# Designing a minibinder against bacterial CutA

The target is the bacterial divalent-cation tolerance protein CutA: MKRQGSGGTRTGQRRRAIVVLVTAASERQADRIGRALVKSELAACVNILPGARSIFRWEGKLSQEREVLLIVKSRADLFGRLAAEVKRLHSYQVPEVIAVPISHGTADYLAWIQKTTHK

The starting binder is a 93-residue helical miniprotein: SEAERRDRRLQRQAQQAINKASDLKNFVQNNDLTAKEIAEGDARMNEIKKEFNKAKSKIKDPRAAKRLYKEYADVQDDVFDGLEEKAEAVARQ

Modelled complex:
């Protein structure tokens, strides 16, 4: 049984705004992913931040790569399709695609995310 | 050694996948494509990605793996750039 709430936010957990963090191998790849996500309305906005330094262990040794961070604003119910689109365009077989819920935002910006993404 | 020979075989397999991606890139760049052919090119690129990553994941030489991955990523980007250009051309017809 759904509880009544202002603006439907209690019943809209599926449509809750999220931030998705994606790491791309290059600026070309990041740009392509970002454009595809916005064009398909799977994301409202993608910020592309070059110059990320990724430090990880690979084959038993520390590795470092220069990568590009994408900060993606979208909805929780779109995450599966968003992740599939990122995977399709990414050069990695298992790309980094992780999300956190947006706990707070200005009302007009959160409404814009809902308006701008796939209905 | 046998381990070195196996690793070189894996590197050749990864290179073969890169070469297939390069062939796809050239086909996309040099031809007008239908919407169906664009979709087929996309699917083909993803098959090649699986082939590349399967071989690459087994390569022990970290410098070789990194070099091959950079080459692969560049070619994949070229393929998707070409597919996007051809899709835009189809939309303008």
């Amino acid at each position: 049984m759904k509880r009544q709430g202002s603006g439907g936010t209690r019943t809209g957990q599926r449509r809750r705004a999220i931030v998705v963090l994606v790491t791309a191998a290059s600026e070309r790849q990041a740009d392509r992913i970002g454009r595809a996500l916005v064009k398909s309305e799977l994301a409202a906005c993608v910020n592309i931040l070059p110059g990320a330094r990724s430090i990880f262990r690979w084959e038993g040794k520390l590795s470092q790569e220069r990568e590009v961070l994408l900060i993606v604003k979208s909805r929780a119910d779109l995450f599966g399709r968003l992740a599939a689109e990122v995977k399709r365009l990414h050069s990695y077989q298992v790309p980094e695609v992780i999300a956190v819920p947006i706990s707070h935002g200005t009302a007009d910006y959160l409404a814009w995310i809902q308006k701008t993404t796939h209905k | 050694s046998e381990a070195e020979r196996r690793d070189r075989r894996l590197q050749r397999q990864a290179q073969q996948a890169i070469n297939k991606a390069s062939d796809l890139k050239n086909f996309v760049q040099n031809n007008d494509l239908t919407a169906k052919e664009i979709a087929e090119g996309d699917a083909r690129m993803n098959e090649i990605k699986k082939e590349f990553n399967k071989a690459k994941s087994k390569i022990k030489d970290p410098r070789a793996a990194k070099r091959l991955y950079k080459e692969y990523a560049d070619v994949q980007d070229d393929v998707f750039d070409g597919l996007e250009e051809k899709a835009e051309a189809v939309a303008r017809q």

The site on CutA has a basic helical face, with R28, R32, R35 and K39, and a neighbouring stretch from K87 to Q93 that runs out of a helix into a loop. The binder's helix 3 meets both, while its helix 2 lies against the second. Plausible as they may seem, all the structures and binding effects here are computed, not measured.

Every mutation is in the binder, and each mutant is compared with the baseline, the best design so far.

## The loop backbone and the basic face

What happens when K49N, D77W and D81Y are made together? In the binder, K49 hydrogen-bonds to the backbone of target K87 and H90 and rests on S91. D77 bonds to target S26 and lies against R28, and D81 forms salt bridges with target R28 and R32.

Predicted affinity is much lower, and no reliable pose emerges. Trading two acids for bulky aromatics probably suits the arginines poorly, but the three effects cannot be separated.

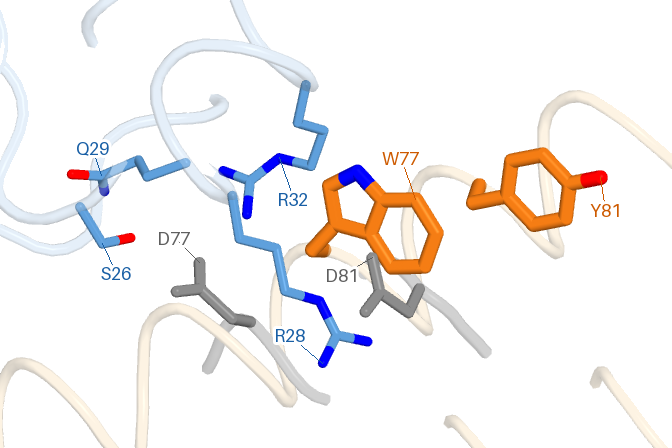
D77W and D81Y near target S26, R28, Q29 and R32, with old side chains gray, new ones orange and target residues blue. Only one of the repeated predictions is pictured each time, with dashes for its possible hydrogen bonds; the discussion ignores those that don't recur across predictions.

What does K49D do alone, replacing the lysine that bonds to the target's K87 and H90 backbone?

The mutant is far inferior by the score and cannot be placed with confidence. Lysine likely donates hydrogen bonds to carbonyl oxygens there. Aspartate cannot, and the asparagine tried earlier lacks both the reach and the charge.

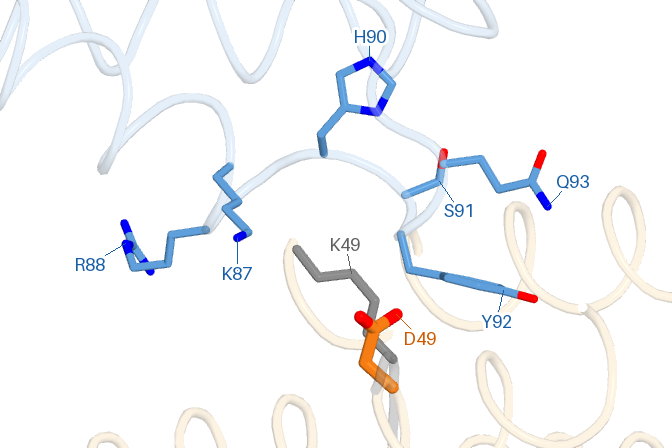
K49D beside the target stretch including K87, H90 and S91.

How do K56R, F80Y and E84D fare as a set? Binder K56 has no lasting contact, F80 lies against target R32 and L89, and E84 pairs with target R35 and K39.

Predicted affinity falls steeply, leaving no dependable pose. Each mutation is conservative, but an added hydroxyl might crowd the packing at 80, and a shorter acid might fall short at 84. None is tested alone.

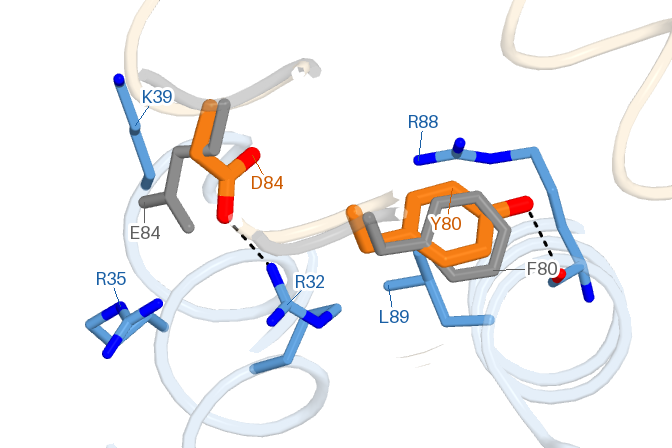
F80Y and E84D near target R32, R35, K39 and L89.

What about E84K, which reverses the charge of the residue paired with target R35 and K39?

By the score it is greatly inferior, and its placement is uncertain. A lysine facing these positive side chains presumably turns attraction into repulsion.

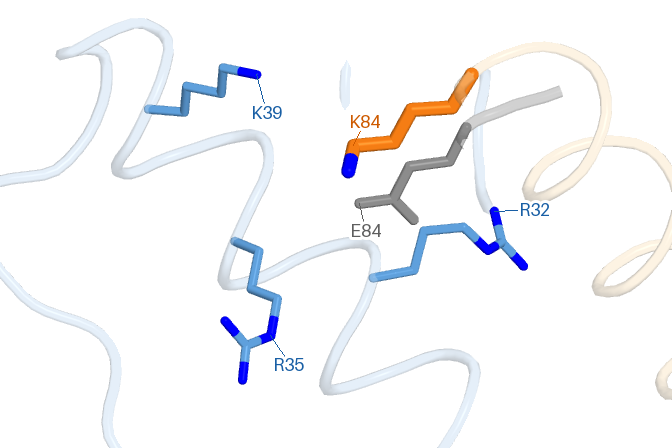
E84K opposite target R32, R35 and K39.

Binder D78 forms a salt bridge with target R28. What follows from lengthening it with D78E?

Predicted affinity is lower, with no trustworthy pose to inspect. The charge is unchanged, so the position may be sensitive to where the carboxylate sits.

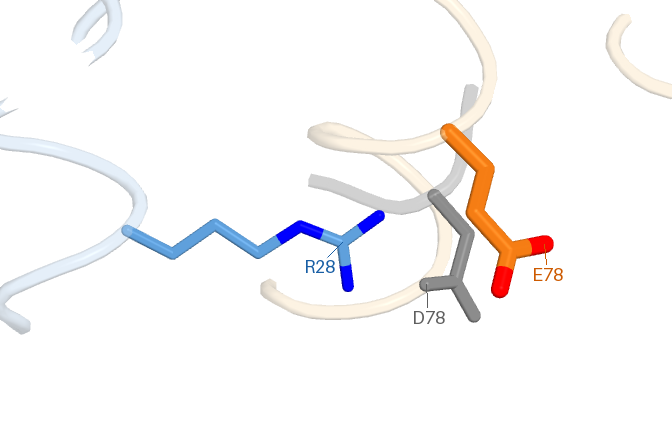
D78E beside target R28.

## The rim and the end of the basic face

Binder K66, in helix 3, only grazes target E65. What does K66R do?

The mutant is level with the baseline by the score. Arginine also just brushes E65, so the exchange seems to matter little at this distance.

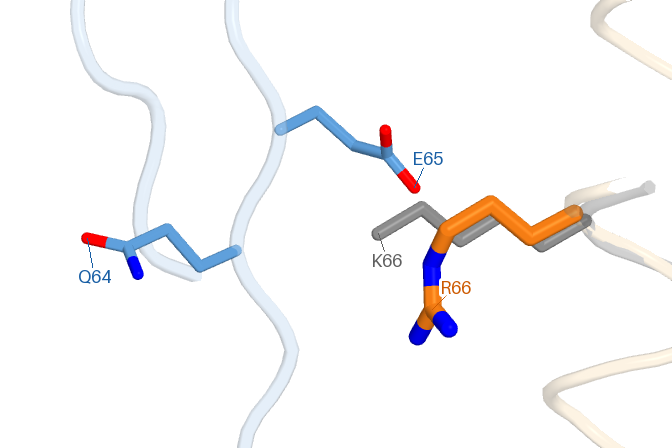
K66R near target Q64 and E65.

In helix 2, binder K50 makes slight contact with target Q93. How does K50D compare?

Predicted affinity is about the same. The aspartate hydrogen-bonds to Q93, and binder Q76 trades a bond to the backbone of target L89 for one to that of S91. An exposed hydrogen bond may gain little over bonding to water.

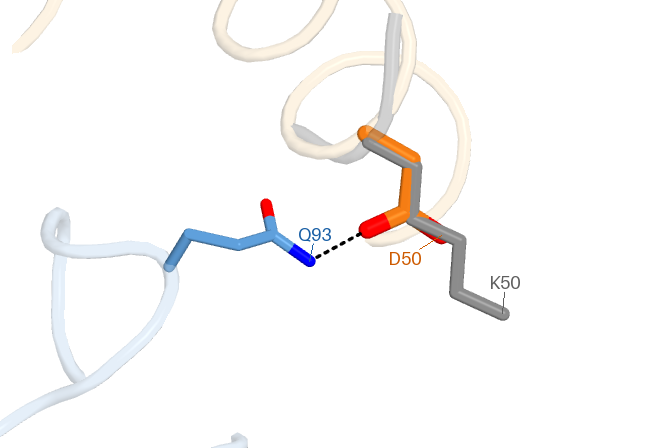
K50D beside target Q93.

What comes of D32E, at a binder loop residue with no persistent target contact?

The score shows no real difference. The glutamate stays clear of the target too. Binder D77 loses its bond to target S26, which suggests that this bond is worth little.

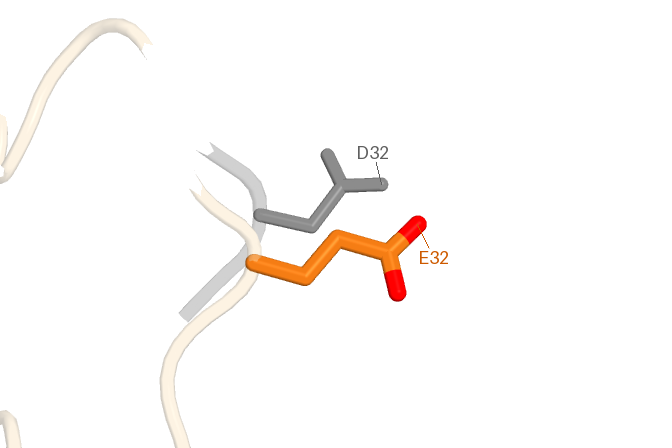
D32E, with no target residue close enough to show.

How does E84N fare, putting a neutral amide in place of the acid that pairs with target R35 and K39?

It is inferior by the score, though less so than E84K, and has no convincing pose. That order fits an electrostatic explanation: removing the attraction costs something, and adding repulsion costs more.

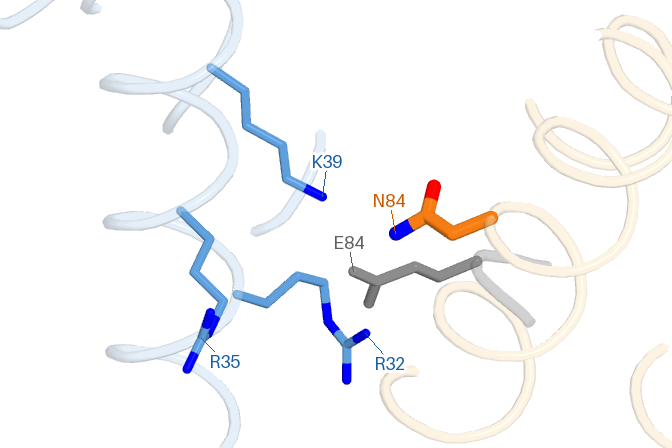
E84N opposite target R32, R35 and K39.

Binder S57, in helix 2, skims target E59. What is the effect of S57G?

Predicted affinity is essentially unchanged. Glycine keeps the faint contact, and the bond from binder D77 to target S26 again disappears. The serine side chain appears to contribute little.

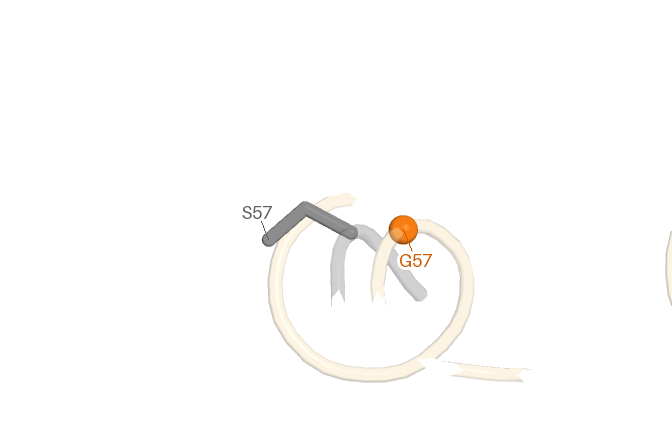
S57G, with no target residue within drawing range.

What if E84P puts proline in place of the helix 3 glutamate that bridges to target R35 and K39?

Predicted affinity is lower, and the pose is unresolved. Proline has no charge to offer and may also distort the helix. Together with the earlier mutants, this points to a need for an acid at 84, probably a long one.

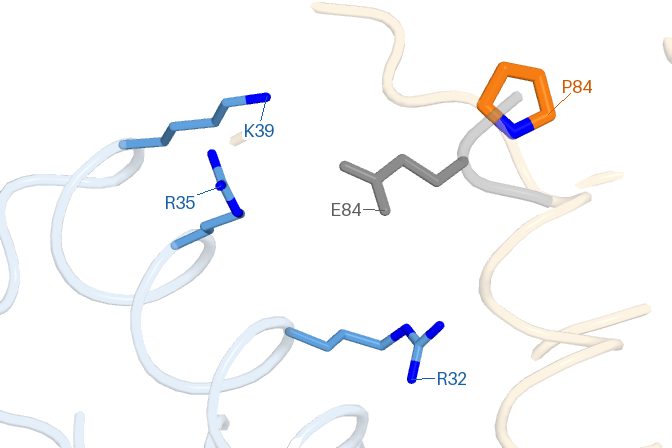
E84P opposite target R32, R35 and K39.

Binder K60 sits in a loop, without steady contact with the target. What does K60Y bring?

The mutant ties with the baseline by the score. Tyrosine only brushes target K61, probably burying too little surface to count, and binder D77 once more lets go of target S26.

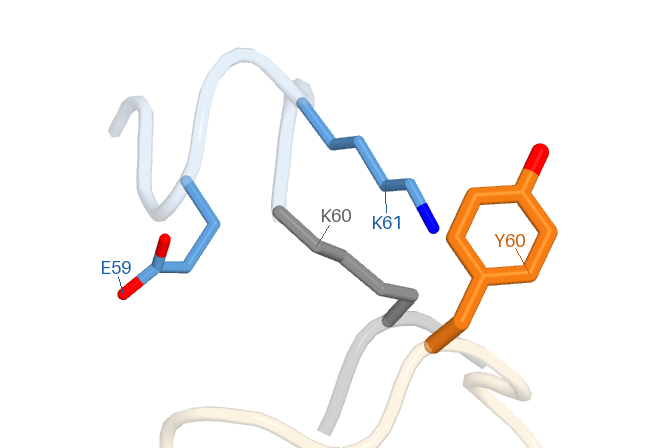
K60Y near target E59 and K61.

## Helix 3 at the arginine pair

Binder D77 bonds to target S26 and rests against R28. What does the extra methylene of D77E do?

Predicted affinity is higher, and this mutant becomes the baseline. E77 lies against target R28 and Q29 and makes both a salt bridge and a backbone hydrogen bond with R32. The added reach apparently exchanges a dispensable bond to S26 for a charge pair. The same substitution was unfavorable at 78, so length has to be judged position by position.

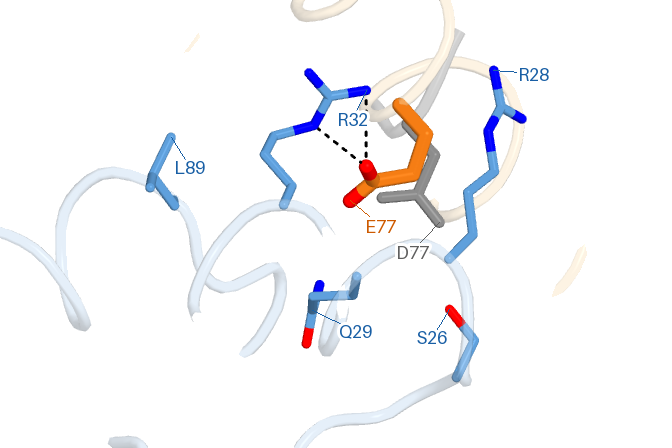
D77E among target S26, R28, Q29, R32 and L89.

On this baseline, what is the result of D81W, replacing the aspartate that bridges target R28 and R32?

The mutant is far inferior by the score, with no credible pose. Tryptophan can stack on arginine, but here it removes a charge shared by two partners and may be too bulky. The same reasoning could apply to the earlier D81Y.

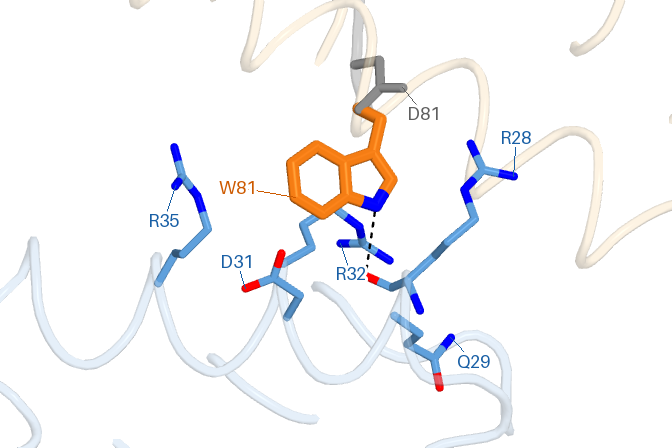
D81W near target R28, Q29, R32 and R35.

## The S91 loop and its surroundings

Binder Y69 nestles against target A25, S91 and Y92 and hydrogen-bonds to S91. How does Y69H perform?

It is superior by the score and joins D77E in the baseline. Histidine keeps the bond to S91 and the packing on S91 and Y92 but loses A25, while binder Y72 regains contact with target S91. A smaller ring may let the helix settle against the loop, though the contacts alone do not establish this.

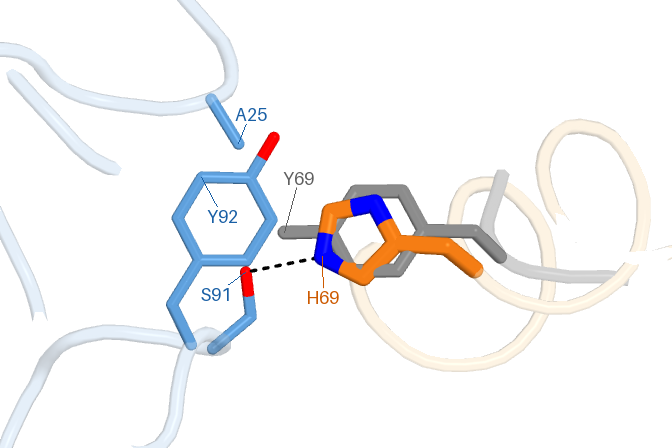
Y69H beside target A25, S91 and Y92.

Binder S57 now lightly touches target W58. What does S57K change?

Predicted affinity holds steady. Lysine makes the same glancing contact, and since glycine was also neutral, the position probably lies outside the working interface.

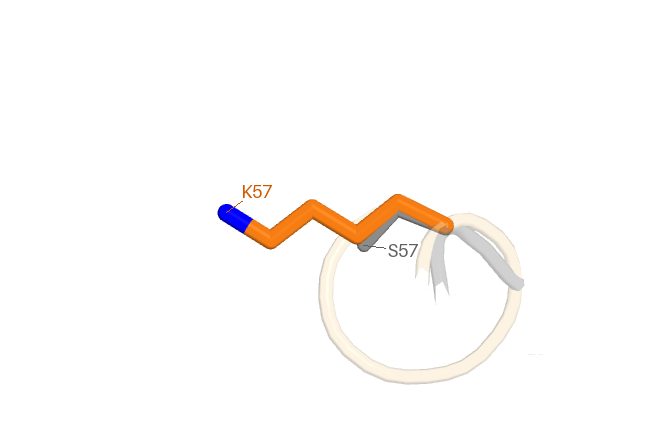
S57K, with no target residue near enough to appear.

What about K60N, now that the binder's loop lysine grazes target E59?

The score is much as before. Asparagine hydrogen-bonds to target K61, and binder K66 comes to rest on target E65. These rim contacts are probably too exposed to add much.

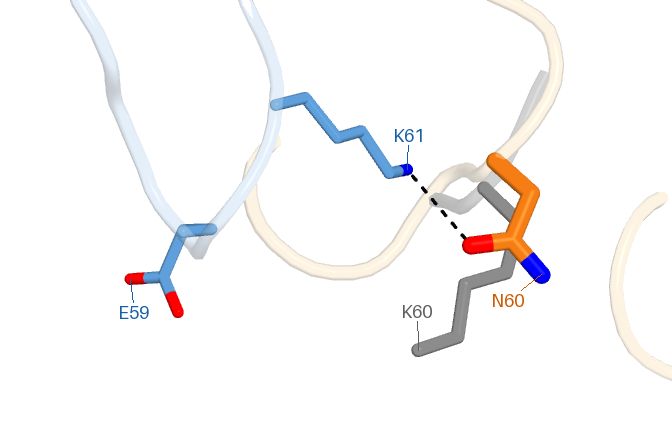
K60N near target E59 and K61.

How do N53H, H69F and D74E work in combination? Binder N53 bonds to the backbone of target S91 and lies against Q93. H69 bonds to S91 and packs against it and Y92, and D74 has a backbone hydrogen bond with target R28.

Predicted affinity rises, and all three enter the baseline. H53 keeps the contacts of N53 and adds target Y92. F69 gives up the hydrogen bond but covers target A25, S91 and Y92. E74 forms a salt bridge with target R28, and binder E77 gains a bond to target Q29. Fuller packing and another charge pair could both contribute, and no single mutation can be credited.

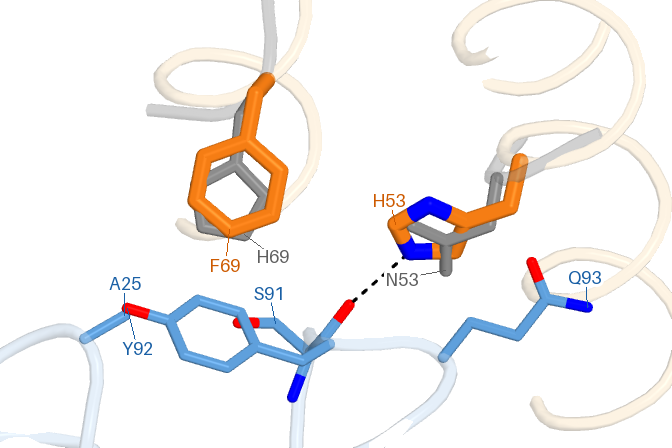
H69F and N53H around target A25, S91, Y92 and Q93.

What happens with D42E, F69H and F80L together? Binder D42 lies against target R88 and forms a salt bridge with it, and F69 covers target A25, S91 and Y92. F80 packs against target R32 and L89 and has a backbone hydrogen bond with R32.

By the score, the mutant is far inferior. E42 hardly reaches R88, L80 keeps only its packing on R32, and H69 bonds to S91 but packs only on Y92. Binder K49 also stops packing on target S91, and E77 loses its bond to target Q29. Histidine served well at 69 before, so the changes at 42 and 80 are the likelier causes, although neither is isolated.

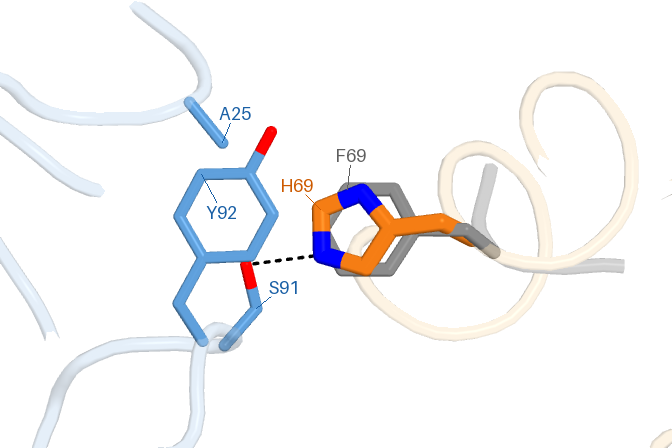
F69H beside target A25, S91 and Y92.

## What CutA wants from a binder

The best design carries N53H, Y69F, D74E and D77E. It has a confidently modelled interface and a much higher predicted affinity than the starting binder.

Its sequence is: SEAERRDRRLQRQAQQAINKASDLKNFVQNNDLTAKEIAEGDARMNEIKKEFHKAKSKIKDPRAAKRLFKEYAEVQEDVFDGLEEKAEAVARQ

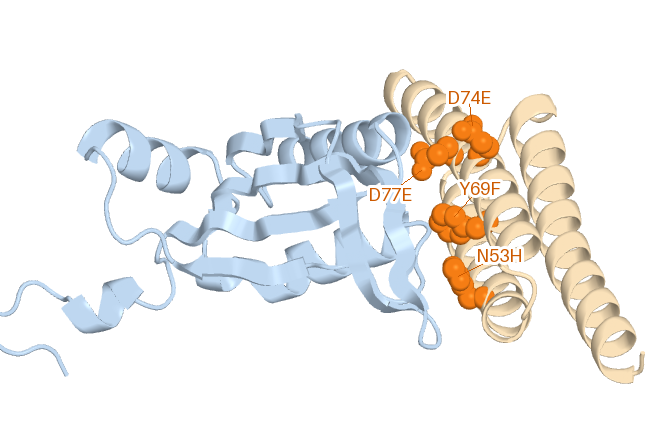
The final complex, with the target pale blue, the binder pale orange and side chains that differ from the start as orange spheres.

The predictions favor a row of acids on binder helix 3 facing the target's arginines. E74 and D78 pair with target R28, E77 with R32, D81 with both, and E84 with R32 and R35. Length matters as well as charge, with glutamate preferred at 77 and aspartate at 78.

Along the target's K87 to Q93 stretch, they favor hydrogen-bond donors for the backbone, supplied by binder K49, H53 and Q76, and rings against the loop, supplied by H53, F69 and Y72. At 69, histidine outdoes tyrosine, and phenylalanine does well in combination. Binder D42 on target R88 and F80 on target R32 and L89 seem worth keeping, though they are changed only in groups.

The predictions argue against an acid at binder position 49, a large aromatic at 81, and neutral or positive residues at 84. The changes tried at binder positions 32, 50, 57, 60 and 66 make little computed difference, even when they add a hydrogen bond.